Client: The target is a DUF2188 domain-containing protein from Brevundimonas: MEKITVAVLRTQGGWRVMKDDRQIGEYDFRVDAEDAGLKLTRHNHLSGRDVELLVQTDGSHDVTPLRGWETVH

The starting nanobody, numbered sequentially along its chain, is: QLQLVESGGGLVQAGGSMRLSCAASGTIIDYFVGWHRQAPGKQRELVAKILRNYTSYDDSVKGRFTISRDNTKNTVYLQMNSLKVEDTAVYYCAAVDMNDPDGRYWGQGTQVTVSS

Here is the predicted structure of the unmutated complex.
Amino acid sequence: MEKITVAVLRTQGGWRVMKDDRQIGEYDFRVDAEDAGLKLTRHNHLSGRDVELLVQTDGSHDVTPLRGWETVH
Amino acid sequence: QLQLVESGGGLVQAGGSMRLSCAASGTIIDYFVGWHRQAPGKQRELVAKILRNYTSYDDSVKGRFTISRDNTKNTVYLQMNSLKVEDTAVYYCAAVDMNDPDGRYWGQGTQVTVSS
């Protein structure tokens, strides 16, 4: 079974959260998109799915794994 | 509208290698691109995906298949090594623009047949 990829991506007008190739939401601010991505990742993990959270780094086209999503308060 | 054309499929003996190509009609640097396969009587399944610098694989092909992208040619590849009879399927590429994710584009598919 393929790993779920949750991605927080920069857009022209803000930020977008994707679950693989499907849009979950759009946000004006990075912090709100990251929060939504964290919640989605934890939800899928608790449902038994293998999952990874990726975030686009500032000033870069690339994405990097965000660690520690299991323990965020 | 993006168009995708798969090529490179055919007949190969088990243990062999094959490279599939997915040629796009435009730039795909901001696209989520996946290779899917559908064997007779089975559901279509995602076997490899690429987003920006990130790649991921289904467990059934991990270590044998490699997805890559050449942005100058607008082409995504699937290198398939150590092929098994169970890899026999129609392989499709699919792409979604991460900047406009309302639509998904599919190629027509290419048959891969692995004989023992």

Consultant: Every structure and binding outcome here is a prediction from modeled complexes of target and binder, not a measurement.

Client: What does the first mutation, N53I, do to binding?

Consultant: It weakens predicted binding sharply. In the binder's CDR2, N53 rests against target D62 and hydrogen bonds to the backbone of target V63. With isoleucine, the binder has no reliable placement. A likely cause is that this branched hydrocarbon side chain cannot hydrogen bond as an amide does. The starting design remains the template, the best design so far, on which each step builds.

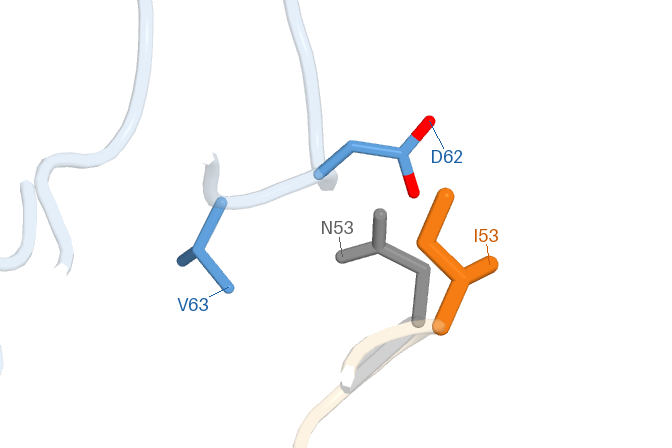
N53I is shown beside target D62 and V63, with the old side chain gray, the new one orange and the target residues blue. These views use one predicted model apiece and draw its polar contacts as dashes; only those that persist from model to model count as bonds in the text.

Client: Does N53Y improve binding, or is it a liability?

Consultant: It's a predicted liability. Tyrosine only grazes target D62 and gives up the hydrogen bond to the backbone of target V63. Next door, binder R52 loses its hydrogen bond to target Q56, which suggests that the bulky ring also disturbs its neighbor. The template keeps N53.

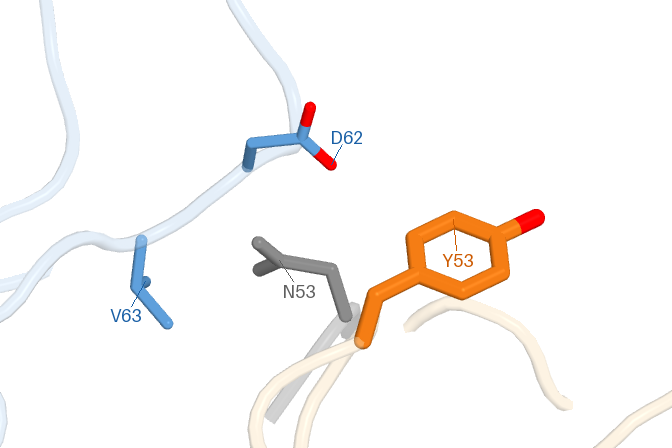
N53Y is shown with target D62 and V63.

Client: Would R104H be a step backward for this binder?

Consultant: No, the predictions make it a step forward. R104, in the binder's CDR3, forms a salt bridge with target D21, whereas histidine simply lies against that aspartate. The contacts don't explain why giving up a salt bridge helps, though a shorter, less flexible side chain may be easier to settle here. R104H joins the template.

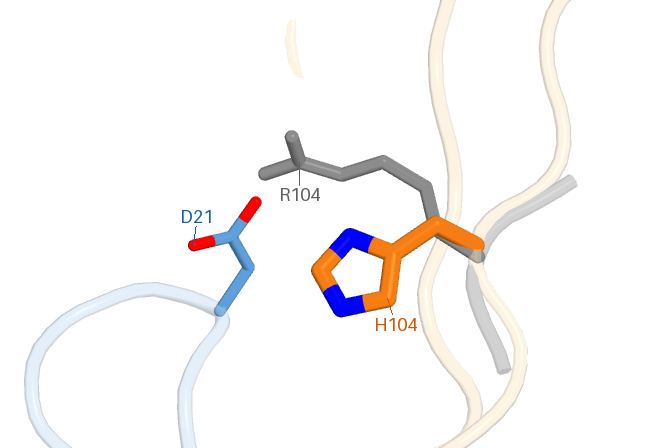
R104H is shown with target D21.

Client: Does K49N help or hurt?

Consultant: It hurts badly in the predictions. K49, in the binder's CDR2, lies against target E2, forms salt bridges with target E2 and D20, and hydrogen bonds to target T5 and the backbone of target K3. With asparagine, no dependable complex emerges. It is probably too short to reach those partners, and it has no positive charge to offer the acidic ones. K49 stays.

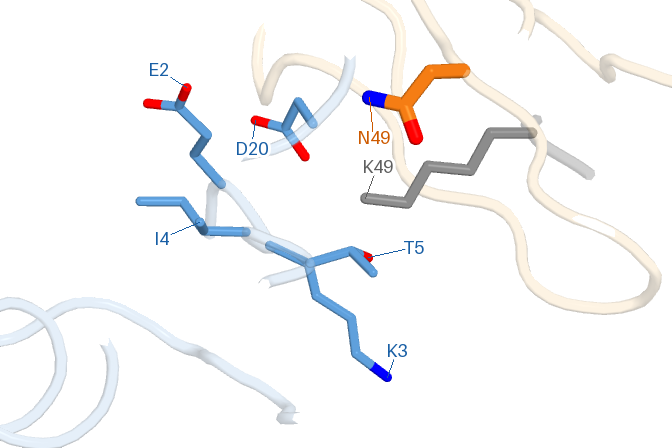
K49N is shown with target E2, K3, I4, T5 and D20.

Client: What does Y54F do to binding?

Consultant: It weakens predicted binding. The binder's Y54, also in CDR2, sits against target T5, E52 and L54, and phenylalanine touches the same residues, so the contacts don't account for the loss. Only the hydroxyl is removed, and it may suit the partly polar surface around target T5 and E52. The template keeps its tyrosine.

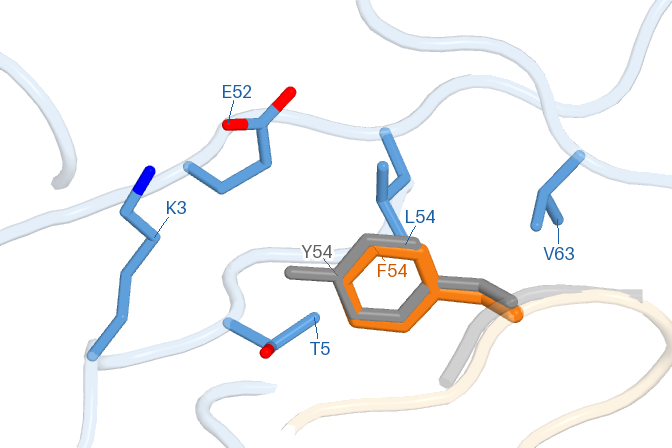
Y54F is shown with target K3, T5, E52, L54 and V63.

Client: Does N53Q improve binding, or is it a liability?

Consultant: It's predicted to be a serious liability. In the template, binder N53 touches target D62 and V63 and hydrogen bonds to the latter's backbone. Glutamine keeps that bond and the contact with target D62, but no longer nestles against V63. That is little change for so large a loss. Perhaps the extra methylene makes the bond awkward to achieve, so that reach matters as well as chemistry. The mutation is dropped.

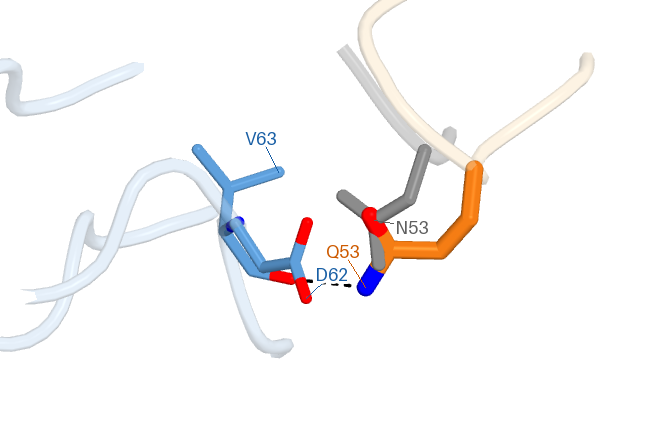
N53Q is shown with target D62 and V63.

Client: Would N99V be a step backward?

Consultant: Yes, predicted binding worsens greatly. N99, in the binder's CDR3, only brushes target R16, yet valine leaves the binder's position uncertain. So faint a contact doesn't explain the result. Asparagine can adopt backbone shapes that valine resists, so it may be supporting the loop's conformation. N99 is retained.

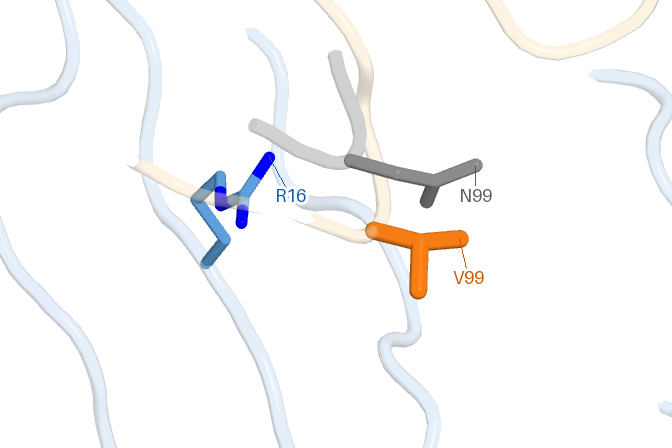
N99V is shown with target R16.

Client: Does N53K help or hurt?

Consultant: It's expected to hurt a great deal. Lysine might seem a natural partner for target D62, but asparagine's fit against target D62 and V63 gives way to a complex that cannot be modeled with confidence. I infer that an opposite charge on a long, flexible chain is no substitute for a short amide bonding to the target's backbone. The template is unchanged.

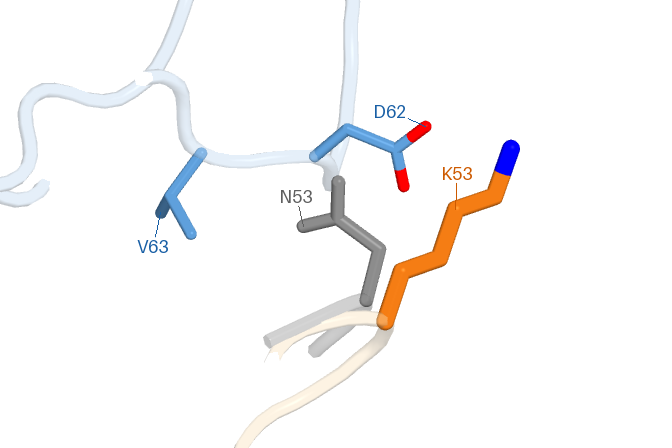
N53K is shown with target D62 and V63, with the variant laid onto the template's pose.

Client: What does S56D do to binding?

Consultant: It weakens modeled binding severely. The binder's S56, in CDR2, hydrogen bonds to target E2, and with aspartate there is no trustworthy binding arrangement. The mutation replaces a hydrogen bond donor with a negative charge beside a glutamate, so repulsion and the missing hydroxyl are both plausible causes. The serine stays.

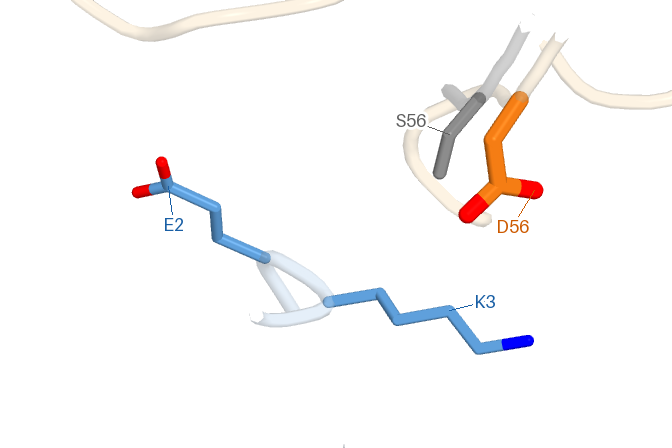
S56D is shown with target E2 and K3.

Client: Does Y54D improve binding, or is it a liability?

Consultant: It's a major liability in the predictions. The ring's contacts with target T5, E52 and L54 give way to a salt bridge with target K3, but the new aspartate also sits near the like charge of target E52.

The whole binder shifts. Its framework residue L46 moves from target E2 to target M1 and D20, and its H36 gains a hydrogen bond to target D21. Meanwhile, binder D30 loses its hydrogen bond to target H61, and binder R52 loses its bond to that residue's backbone. The new contacts apparently cannot repay the lost ring and the repulsion, so the template keeps Y54.

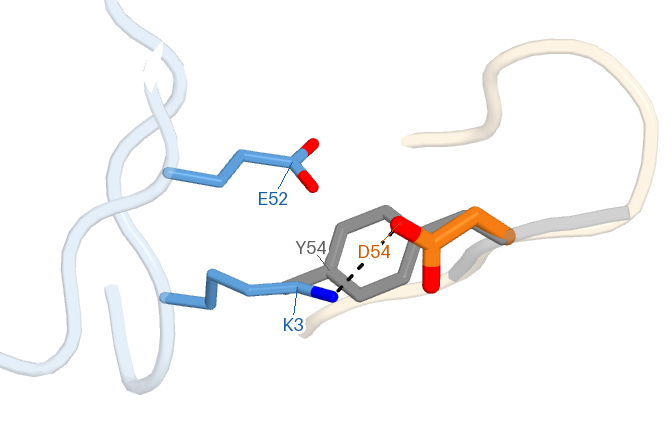
Y54D is shown with target K3 and E52, with the previous binder laid onto the new pose.

Client: Would N53M be a step backward for this binder?

Consultant: Yes, computed binding worsens markedly. Where asparagine fits against target D62 and V63, methionine yields no convincing complex. Flexibility and a lack of branching evidently aren't enough. Methionine is longer than asparagine and has no amide to offer the target's backbone, and either could matter. It is not carried forward.

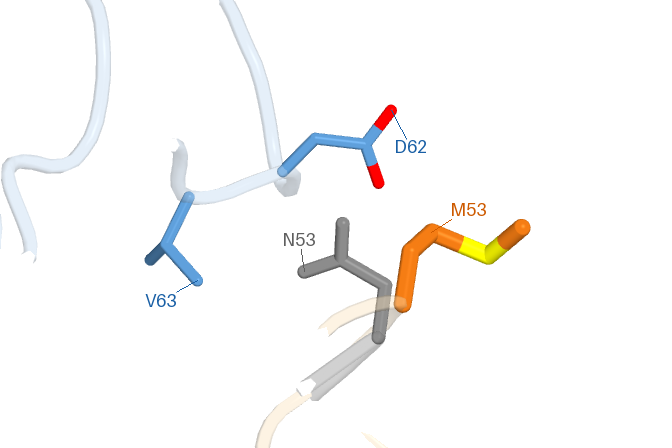
N53M is shown with target D62 and V63.

Client: Now that the template carries R104H, does N53Y help or hurt?

Consultant: It hurts, and this time the predicted loss is large. On the starting design, tyrosine still skims target D62. Here, replacing the asparagine that meets target D62 and V63 leaves the binder without a credible placement. The contacts don't explain the difference in severity, but both backgrounds favor asparagine, and it stays.

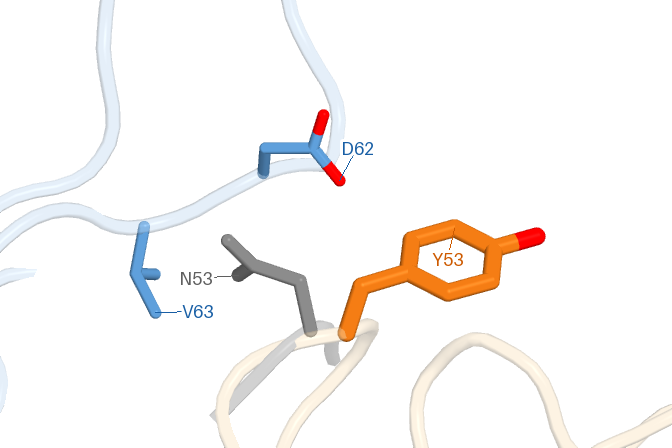
N53Y is shown in the R104H background with target D62 and V63.

Client: What does V96L do to binding?

Consultant: It weakens predicted binding greatly. V96, in the binder's CDR3, sits against target D21, and with leucine the modeled complex becomes unreliable. Leucine is larger and branches farther from the backbone, so it may crowd a space suited to a compact residue. The mutation is left out of the template.

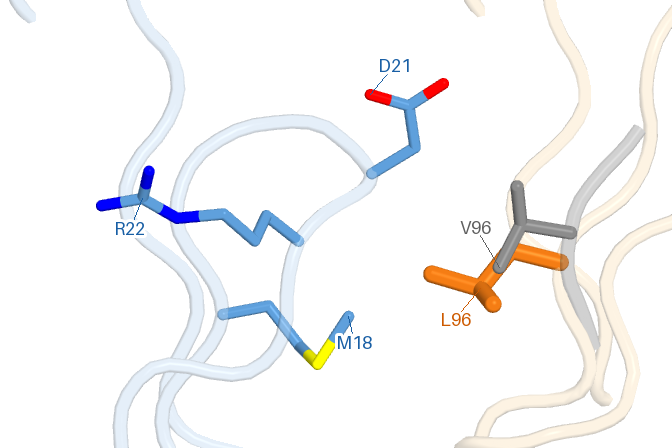
V96L is shown with target M18, D21 and R22.

Client: Does M98L improve binding, or is it a liability?

Consultant: It improves predicted binding. Like methionine, leucine at this CDR3 position rests on target L9 and M18, while its backbone hydrogen bonds to target R16. Elsewhere, binder L51 gains contact with target V63, and binder H104 gains a hydrogen bond to the backbone of target D21. Leucine may cover this hydrophobic patch with less flexibility to lose, letting the surrounding interface settle. M98L joins R104H in the template.

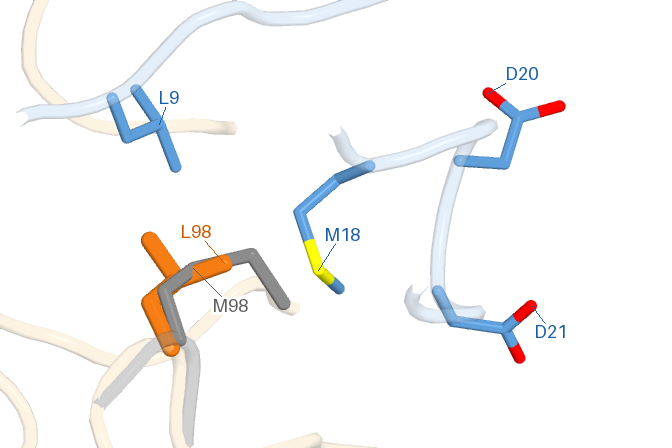
M98L is shown with target L9, M18, D20 and D21.

Client: Would S56V be a step backward?

Consultant: Yes, binding is predicted to be far worse. Valine's side chain cannot make serine's hydrogen bond to target E2, and the binder no longer takes up a well-defined position. Since neutral valine and charged aspartate both fare badly, repulsion alone can't explain this position. The common thread seems to be the loss of a small hydrogen bond donor. The template keeps S56.

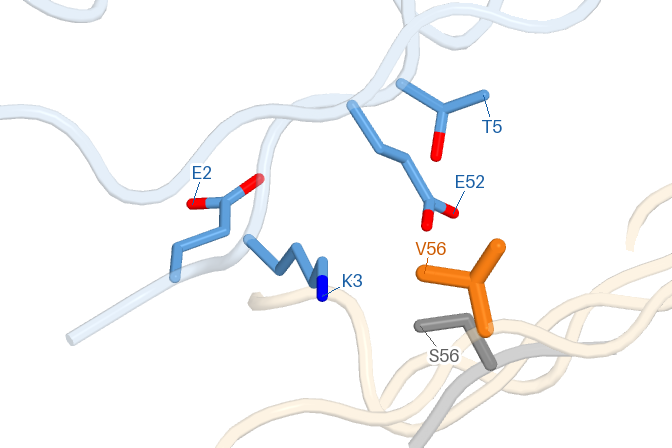
S56V is shown with target E2, K3, T5 and E52.

Client: Does V96T help or hurt?

Consultant: It helps, according to the predictions. Threonine lies against target D21 just as valine does. It has nearly the same shape, unlike leucine, but swaps a methyl for a hydroxyl, which may be a better neighbor for a carboxylate. That is an inference, since no new hydrogen bond appears. In fact, the backbone of binder Y57 loses its bond to target E2, and binder H104 loses its bond to the backbone of target D21, so the contacts alone don't explain the gain. V96T joins the template.

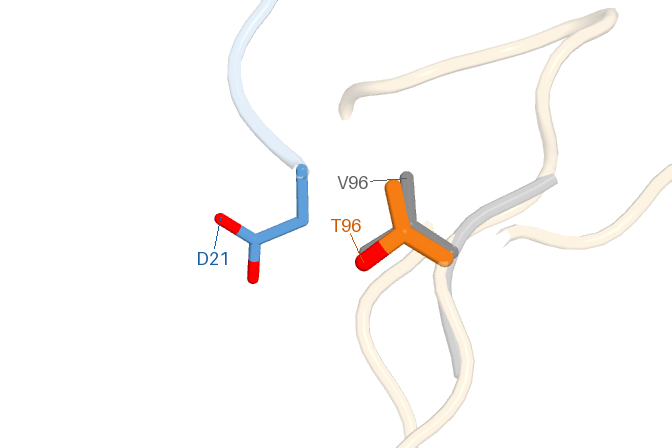
V96T is shown with target D21.

Client: Which design is best overall?

Consultant: The one carrying V96T/M98L/R104H, all in CDR3. It is predicted to bind far better than the starting nanobody, and its interface is modeled with confidence. Its sequence is: QLQLVESGGGLVQAGGSMRLSCAASGTIIDYFVGWHRQAPGKQRELVAKILRNYTSYDDSVKGRFTISRDNTKNTVYLQMNSLKVEDTAVYYCAATDLNDPDGHYWGQGTQVTVSS

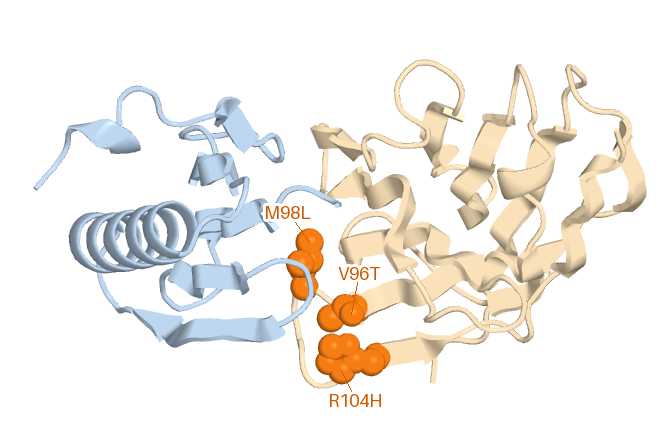
The whole final complex is shown with the target pale blue, the binder pale orange and the side chains of V96T/M98L/R104H as orange spheres.

Client: What does this target want from a binder?

Consultant: In CDR2, the predictions favor keeping a precise set of side chains. Binder position 49 suits a long, positive lysine that reaches target E2, T5 and D20. Position 53 suits asparagine's short amide at the backbone of target V63, and every replacement tried does worse, even glutamine. Binder position 54 favors tyrosine, hydroxyl included, over target T5, E52 and L54, while binder position 56 favors a small donor, serine, for target E2.

In CDR3, they favor compact side chains: threonine at 96 and histidine at 104 against target D21, and hydrophobic leucine at 98 on target L9 and M18.

Other modeled contacts complete the interface, though no step tests them. Binder I29, D30 and R52 meet target H61, and binder F32 covers target D20 and D21. Binder L46 and D58 engage the start of the target chain, and binder P101 rests on target R16, M18 and Q23.

The predictions disfavor aspartate at binder positions 54 and 56, near the target's glutamates, and extra bulk at binder positions 53 and 96. They also disfavor hydrophobic replacements for the binder's small polar residues N53, S56 and N99, even though N99 hardly meets the target.